The target was a UPF0033 domain-containing protein from unclassified Desulfobacteraceae.

Target sequence: MKRLEDAEKKSDRVLDLRGWSCPWCILKAKSLLLRMSKGQILEVLSTDPEAQINFPLILKKSKDRVIKVEQHKEYFHLFLLRG

Starting nanobody, numbered sequentially along the chain: QVQLQESGGGLVQAGGSLRLSCAASGSISDFVLIDWDRQAPGKQRELVATISQFGYTRYADSVKGRFTISRDNAKNTVYLQMNSLKPEDTAVYYCNAISSSPRNPGADYWGQGTQVTVSS

Folding the sequences together gives this model.
């Protein structure tokens, strides 16, 4: 029920938005975050460089947060914390 | 835990230049996003320039071509080079950062602000 899962979890859900432009990518990610519990992590895969700015800026108006970004050769991961 | 300190503000004639610095008390390599915001008296705070962890930048239309944001991770400092200054640029300038530190994931840090005054 608790504790071990909270201490060990890296991400609870994964959303693959590679190939999608960012106005729609943000709407999809926010819709999924709303269905997630406080403290859960949504991992978003993206190829749109605008996502590096759009996600932190949009989420900082709410309790959700971008807590990590990893850059890979052809895409990057954004890790979003449900607040 | 991380403190941000702005500097480089002052009084300058229209058409002049200033360089603002935002020095962090710790490493900035973990910052997801670093912004320069400004607020003029009686107006709402507005985003001026932003730089992502991996160097992608965006600017407000009102400053495009005149302002440049940059970061120096070795010095834990973010800069705003402001050229061709106008009286409309008069404001208090704030730096703001979003950290990805494991201890404070997604933490939002603000500096105290530095005044920029552009006279005609």
């Amino acid at each position: 029920m608790k504790r071990l899962e909270d201490a060990e979890k890296k991400s609870d859900r994964v959303l693959d938005l590679r190939g999608w432009s960012c106005p729609w990518c943000i709407l999809k990610a926010k819709s999924l975050l709303l269905r997630m519990s406080k403290g859960q992590i949504l991992e978003v895969l993206s190829t749109d460089p605008e996502a590096q700015i759009n996600f932190p800026l949009i989420l900082k108006k709410s309790k959700d947060r971008v807590i990590k970004v990893e850059q890979h050769k052809e895409y990057f991961h954004l890790f979003l914390l449900r607040g | 835990q991380v403190q941000l300190q702005e500097s480089g503000g002052g009084l300058v004639q229209a058409g002049g230049s200033l360089r603002l610095s935002c020095a962090a008390s710790g490493s900035i390599s973990d910052f997801v996003l670093i912004d320069w915001d400004r607020q003029a008296p009686g107006k709402q705070r507005e985003l001026v320039a932003t730089i992502s962890q991996f160097g992608y930048t965006r600017y407000a239309d009102s400053v495009k071509g005149r302002f440049t944001i940059s970061r120096d991770n070795a010095k834990n400092t973010v800069y705003l080079q402001m050229n061709s200054l106008k009286p409309e640029d008069t404001a208090v300038y704030y730096c703001n950062a979003i950290s990805s530190s494991p201890r404070n994931p997604g933490a939002d840090y603000w500096g105290q602000g530095t005044q920029v005054t552009v006279s005609s």

All structures and effects were computed rather than measured, each effect coming from a comparison of predicted interfaces.

The first design combined L33→F, S52→T and Y56→I, and its predicted affinity was far lower than that of the starting nanobody. Originally, L33 in CDR1 lay against the target's I53, P56 and L57, while in CDR2 S52 hydrogen-bonded to target Q52 and Y56 rested on P49 and Q52. The mutant could not be placed reliably, leaving the cause unresolved.

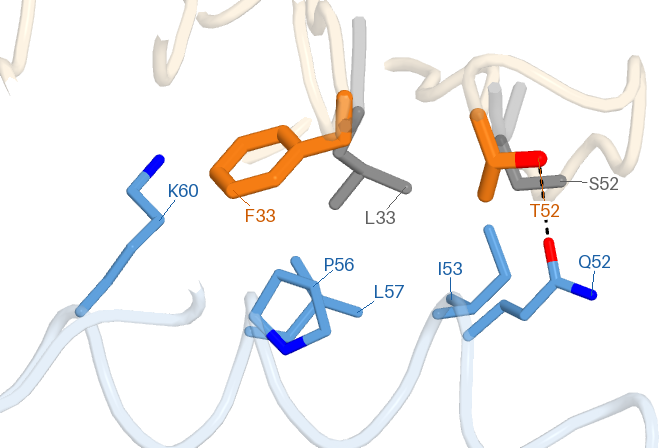
L33→F and S52→T near target Q52, I53, P56 and L57, with old side chains gray, new ones orange and target residues blue. Here and below, any dashes link polar atoms that lie close in one sampled model; the text goes by what most predictions agree on, which may be fewer bonds.

Three CDR2 mutations, S52→L, F54→L and R58→K, were together predicted to destabilize the complex greatly. F54 had contacted the target's V69 and Q71, and R58 had formed a salt bridge with E50, a hydrogen bond with N54 and a contact with I53. The new binding mode was uncertain, although leucine could not have reproduced the hydrogen bond of a serine hydroxyl.

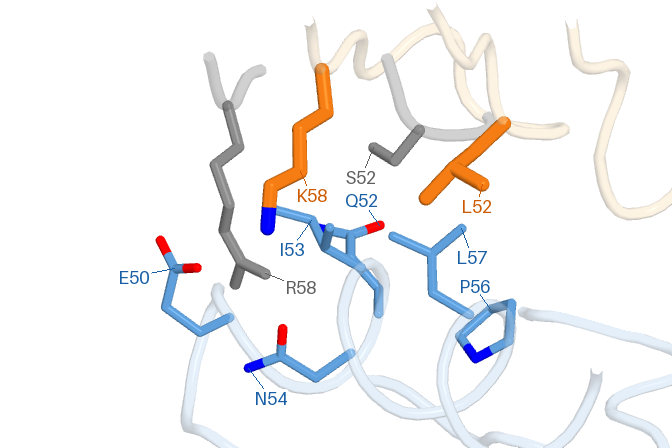
R58→K and S52→L beside target E50, Q52, I53 and N54.

With I98→N and S100→L in CDR3, predicted affinity was lower. I98 had sat against the target's P56 and K60, whereas S100 only grazed I67 and K68. A polar asparagine may have suited the proline ring poorly, but no dependable structure supported this inference.

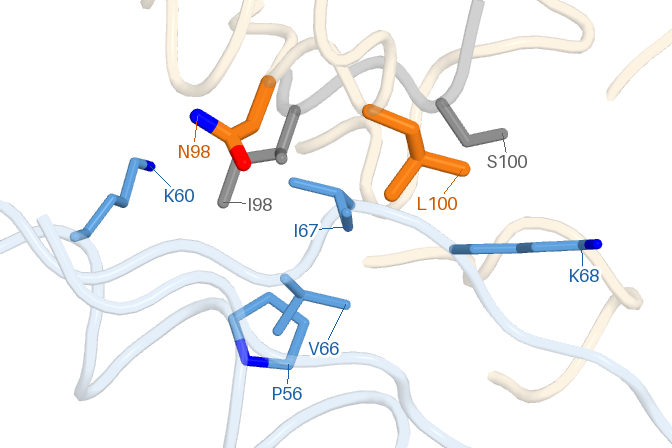
I98→N and S100→L with target P56, K60, I67 and K68.

Pairing R58→K with N96→D was predicted to destabilize the complex. Lysine kept the salt bridge to target E50 but lost the contacts with I53 and N54, suggesting that arginine's broad guanidinium group offered more than charge. In CDR3, D96 scarcely reached target K60, to which N96 had hydrogen-bonded.

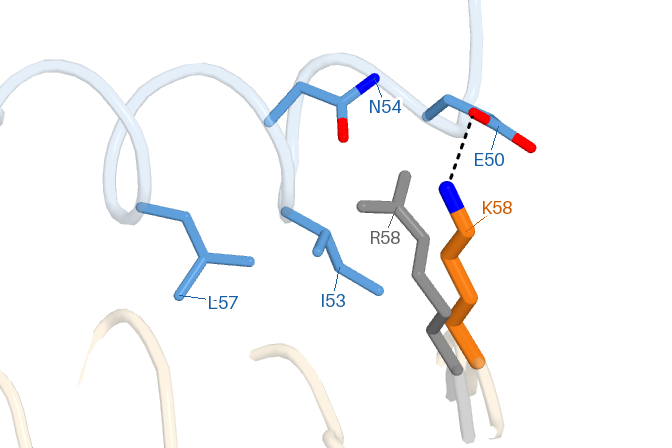
R58→K beside target E50, I53 and N54.

T57→A and P105→D left predicted affinity essentially unchanged. CDR2 position 57 only brushed target I53 with either residue. In CDR3, the proline's contact with target I67 gave way to a faint approach to R65, and N96 lost its hydrogen bond to K60, so neither interaction appeared essential.

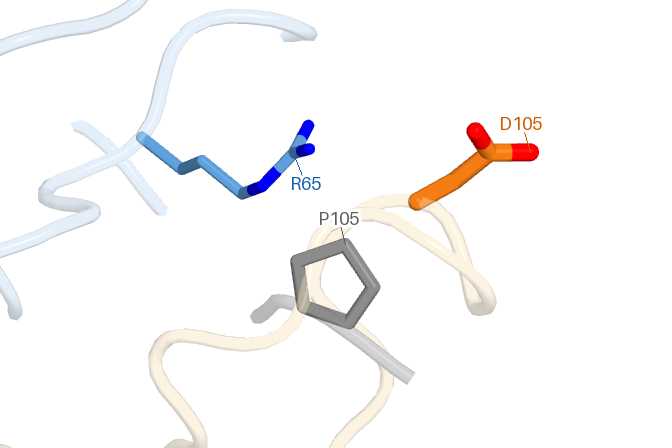
P105→D near target R65, with the old binder superposed on the new pose.

Predicted affinity was lower for F54→H with N96→W. Histidine retained the contacts with target V69 and Q71, while tryptophan leaned on K60 in place of the hydrogen bond. The binder's D37 and D108 gained salt bridges to K60 and R65, respectively, but V32 left P56, and I98 moved from P56 and K60 to R65. The new ion pairs may not have made up for the lost nonpolar contacts.

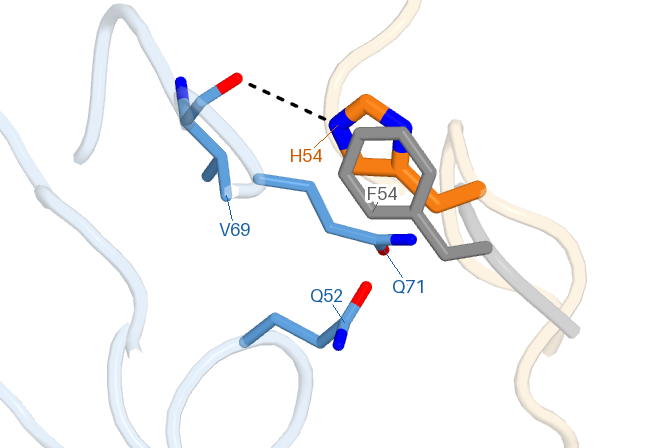
F54→H among target Q52, V69 and Q71.

The next design carried D35→N and F54→L, which were predicted to stabilize the complex greatly. Leucine kept target V69 and Q71 and added Q52, perhaps fitting this site better than a flat ring. In CDR1, N35 gave up the salt bridge to target K60 and only skimmed L57. N96 also lost its bond to K60, which now paired with the binder's D108 in CDR3. The two mutations' shares could not be separated, and both were carried forward in the best design so far.

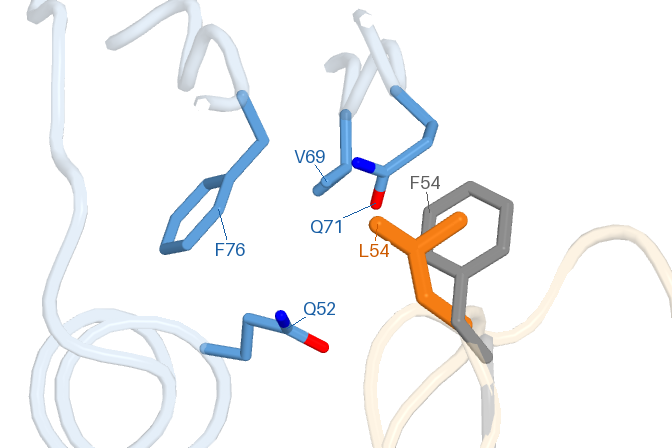
F54→L among target Q52, V69, Q71 and F76.

Adding R58→I and S99→Y gave a far lower predicted affinity than the best design so far. Isoleucine still touched target I53 but could form neither the salt bridge to E50 nor the hydrogen bond to N54. CDR3 position 99 made no consistent contact before or after, so the loss of arginine was the likelier cause, despite a new hydrogen bond from binder Q53 to the backbone of target V69.

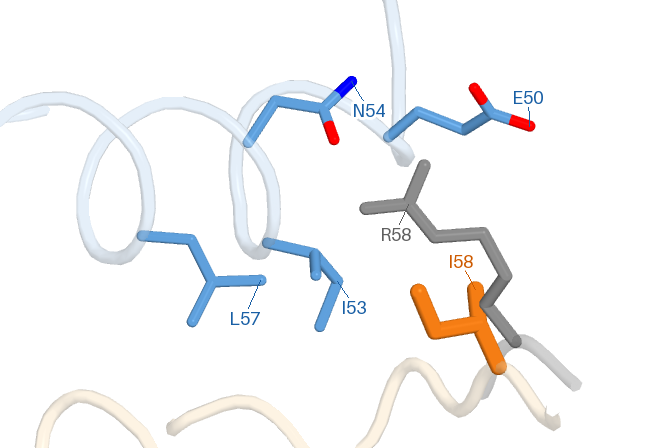
R58→I beside target E50, I53 and N54.

L33→Y, Q53→L and Y56→I were predicted to destabilize the complex severely. In the best design so far, L33 covered the target's I53, P56 and L57, binder Q53 hardly met V69, and Y56 lay along P49, E50 and I53, hydrogen-bonding to E50. Isoleucine could not supply that bond, but the mutant's placement was too uncertain to assign a cause.

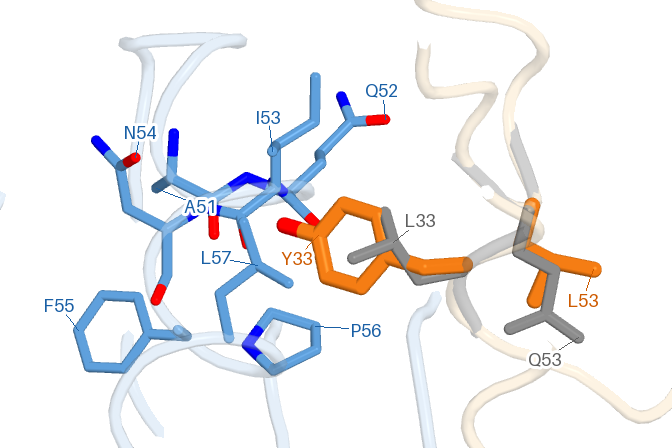
L33→Y and Q53→L near target I53, P56 and L57, with the variant superposed on the earlier design's pose.

For the CDR1 pair V32→I and L33→F, predicted affinity was much lower. Isoleucine kept valine's contacts with target P56 and V66 and added I67. Phenylalanine, however, lost I53, and the binder's I98 parted from P56, suggesting that the extra bulk disturbed a closely fitted hydrophobic patch.

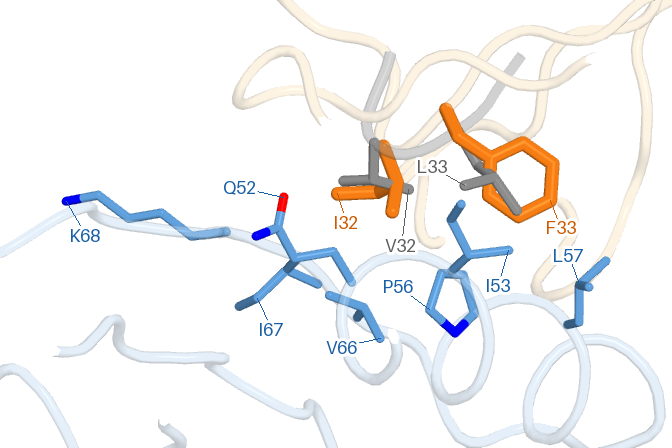
V32→I and L33→F against target I53, P56, L57, V66 and I67.

Combining L33→Y, I98→G and P105→I was predicted to be strongly destabilizing. Tyrosine retained only target P56, glycine lost the contacts with P56 and K60, and the binder's D108 no longer paired with K60. I105 reached target R65, I67 and L81, where proline had only brushed R65, but this apparently did not offset the losses around P56.

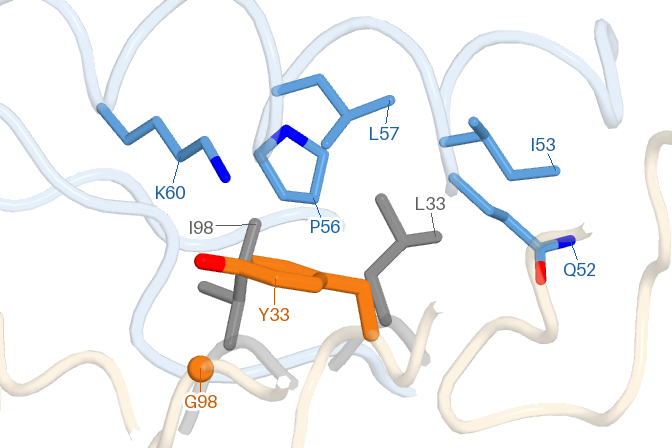
L33→Y and I98→G near target I53, P56, L57 and K60.

A design with V32→Y, T50→I and R58→V had far lower predicted affinity. V32 had fitted against target P56 and V66, and T50, in CDR2, against I53. Valine could not maintain arginine's polar bonds to target E50 and N54, though without a trustworthy structure the effects of the bulkier residues at 32 and 50 remained unknown.

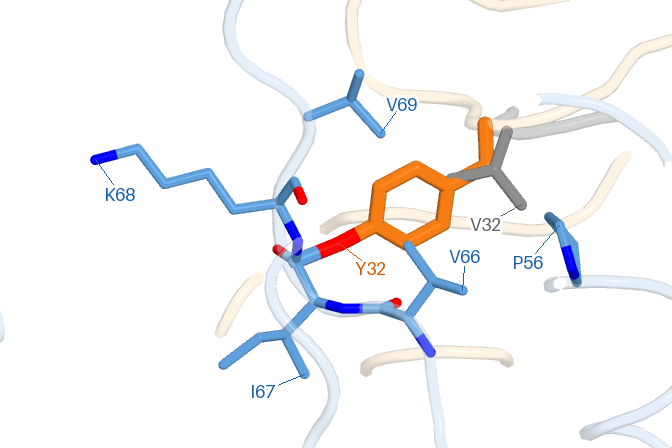
V32→Y near target P56, V66 and I67.

Together, L54→F and I98→R were predicted to destabilize the complex greatly. The restored phenylalanine lost target Q52. Arginine abandoned P56 and lay against the target's K60 and R65, where like charges probably repelled, and the salt bridge from binder D108 to K60 disappeared.

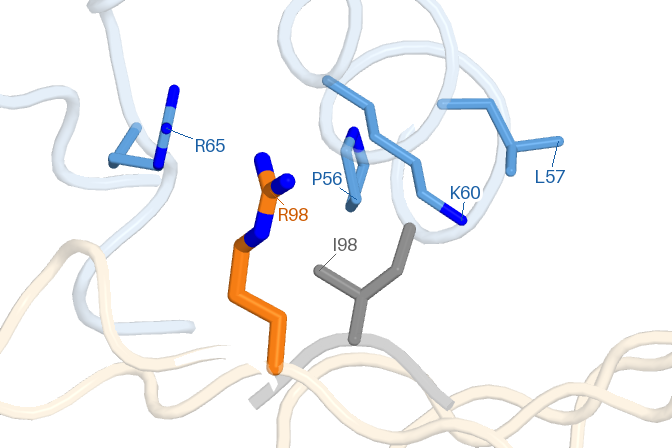
I98→R among target P56, K60 and R65.

With V32→T, Q53→S and G106→Q, predicted affinity was higher. Threonine, similar in shape to valine, kept target P56 and V66, while binder positions 53 and 106 remained marginal to V69 and R65, respectively. The new contacts arose elsewhere in CDR3, where the backbones of S101 and N104 hydrogen-bonded to target R65 and A107 settled against K60. The loop may have become better seated, although no single mutation could be credited. All three were carried into the new best design so far.

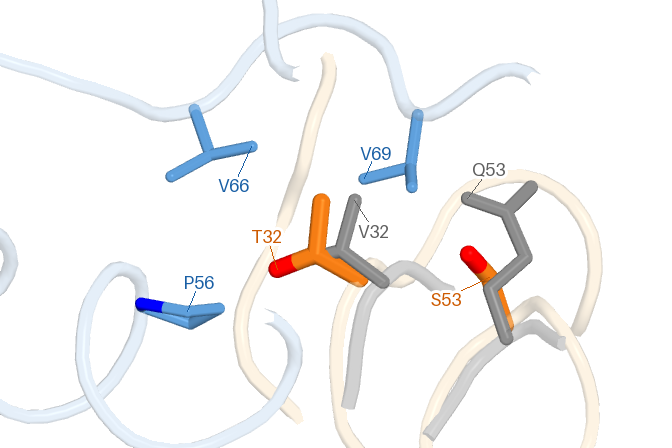
V32→T and Q53→S near target P56, V66 and V69.

Introducing R58→V and A107→K was predicted to cause a large destabilization. The resulting binding mode was unclear. Plausibly, the binder suffered from losing arginine's bonds to target E50 and N54, from placing a positive charge where alanine had touched K60, or from both.

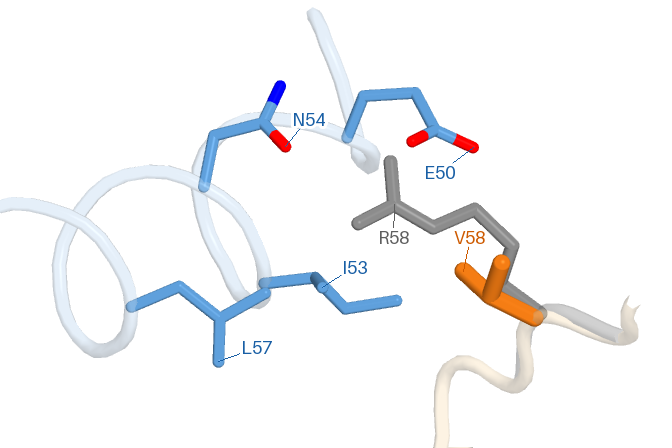
R58→V beside target E50, I53 and N54, with the variant superposed on the earlier design's pose.

D30→N with L54→F gave a lower predicted affinity. CDR1 position 30 had no persistent target contact in either form. Phenylalanine kept target V69 and Q71 but exchanged Q52 for E70, and the binder's D108 fitted less closely against K60, again suggesting that leucine suited position 54 better.

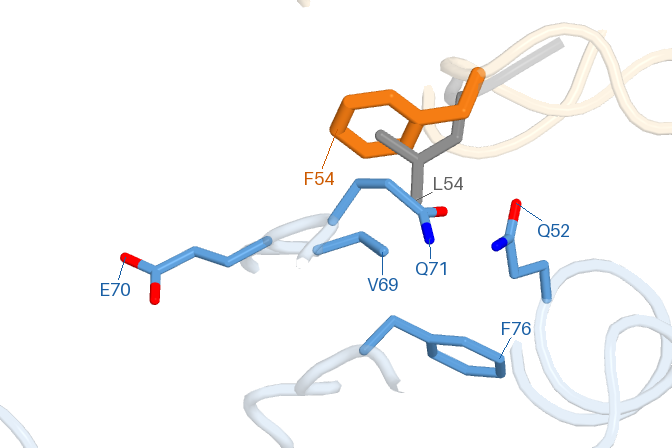
L54→F among target Q52, V69, E70 and Q71.

The best design overall carried V32→T, D35→N, Q53→S, F54→L and G106→Q. Its interface was modelled with confidence, and its predicted affinity was far higher than at the start.

Final sequence: QVQLQESGGGLVQAGGSLRLSCAASGSISDFTLINWDRQAPGKQRELVATISSLGYTRYADSVKGRFTISRDNAKNTVYLQMNSLKPEDTAVYYCNAISSSPRNPQADYWGQGTQVTVSS

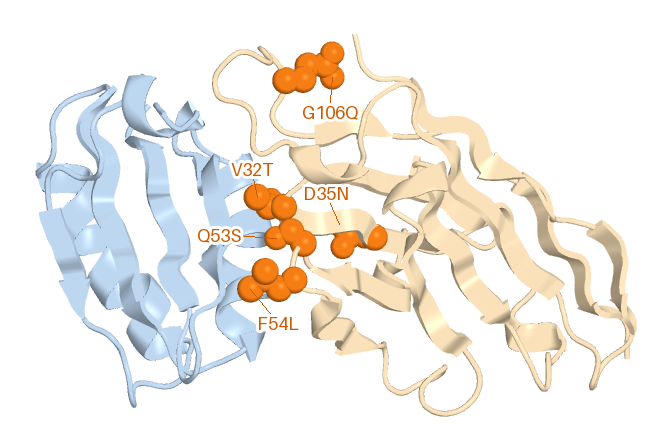
The final complex, with the target pale blue, the binder pale orange and side chains differing from the start as orange spheres.

Because mutations were always combined, preferences at single positions remained inferences. The predictions favored aliphatic side chains, L33 and I98, on the target's hydrophobic patch of I53, P56 and L57, flanked by compact threonines at binder positions 32 and 50. In CDR2, they favored R58 for target E50 and N54, Y56 for P49 and E50, the small hydroxyl-bearing S52 for Q52, and leucine at 54 between Q52, V69 and Q71. On the target's basic side, they favored an acidic D108 and a small A107 at K60, with the CDR3 backbone bonding to R65. They disfavored designs with aromatic rings at binder position 33, any tested replacement of R58 or I98, or added positive charge near target K60 and R65.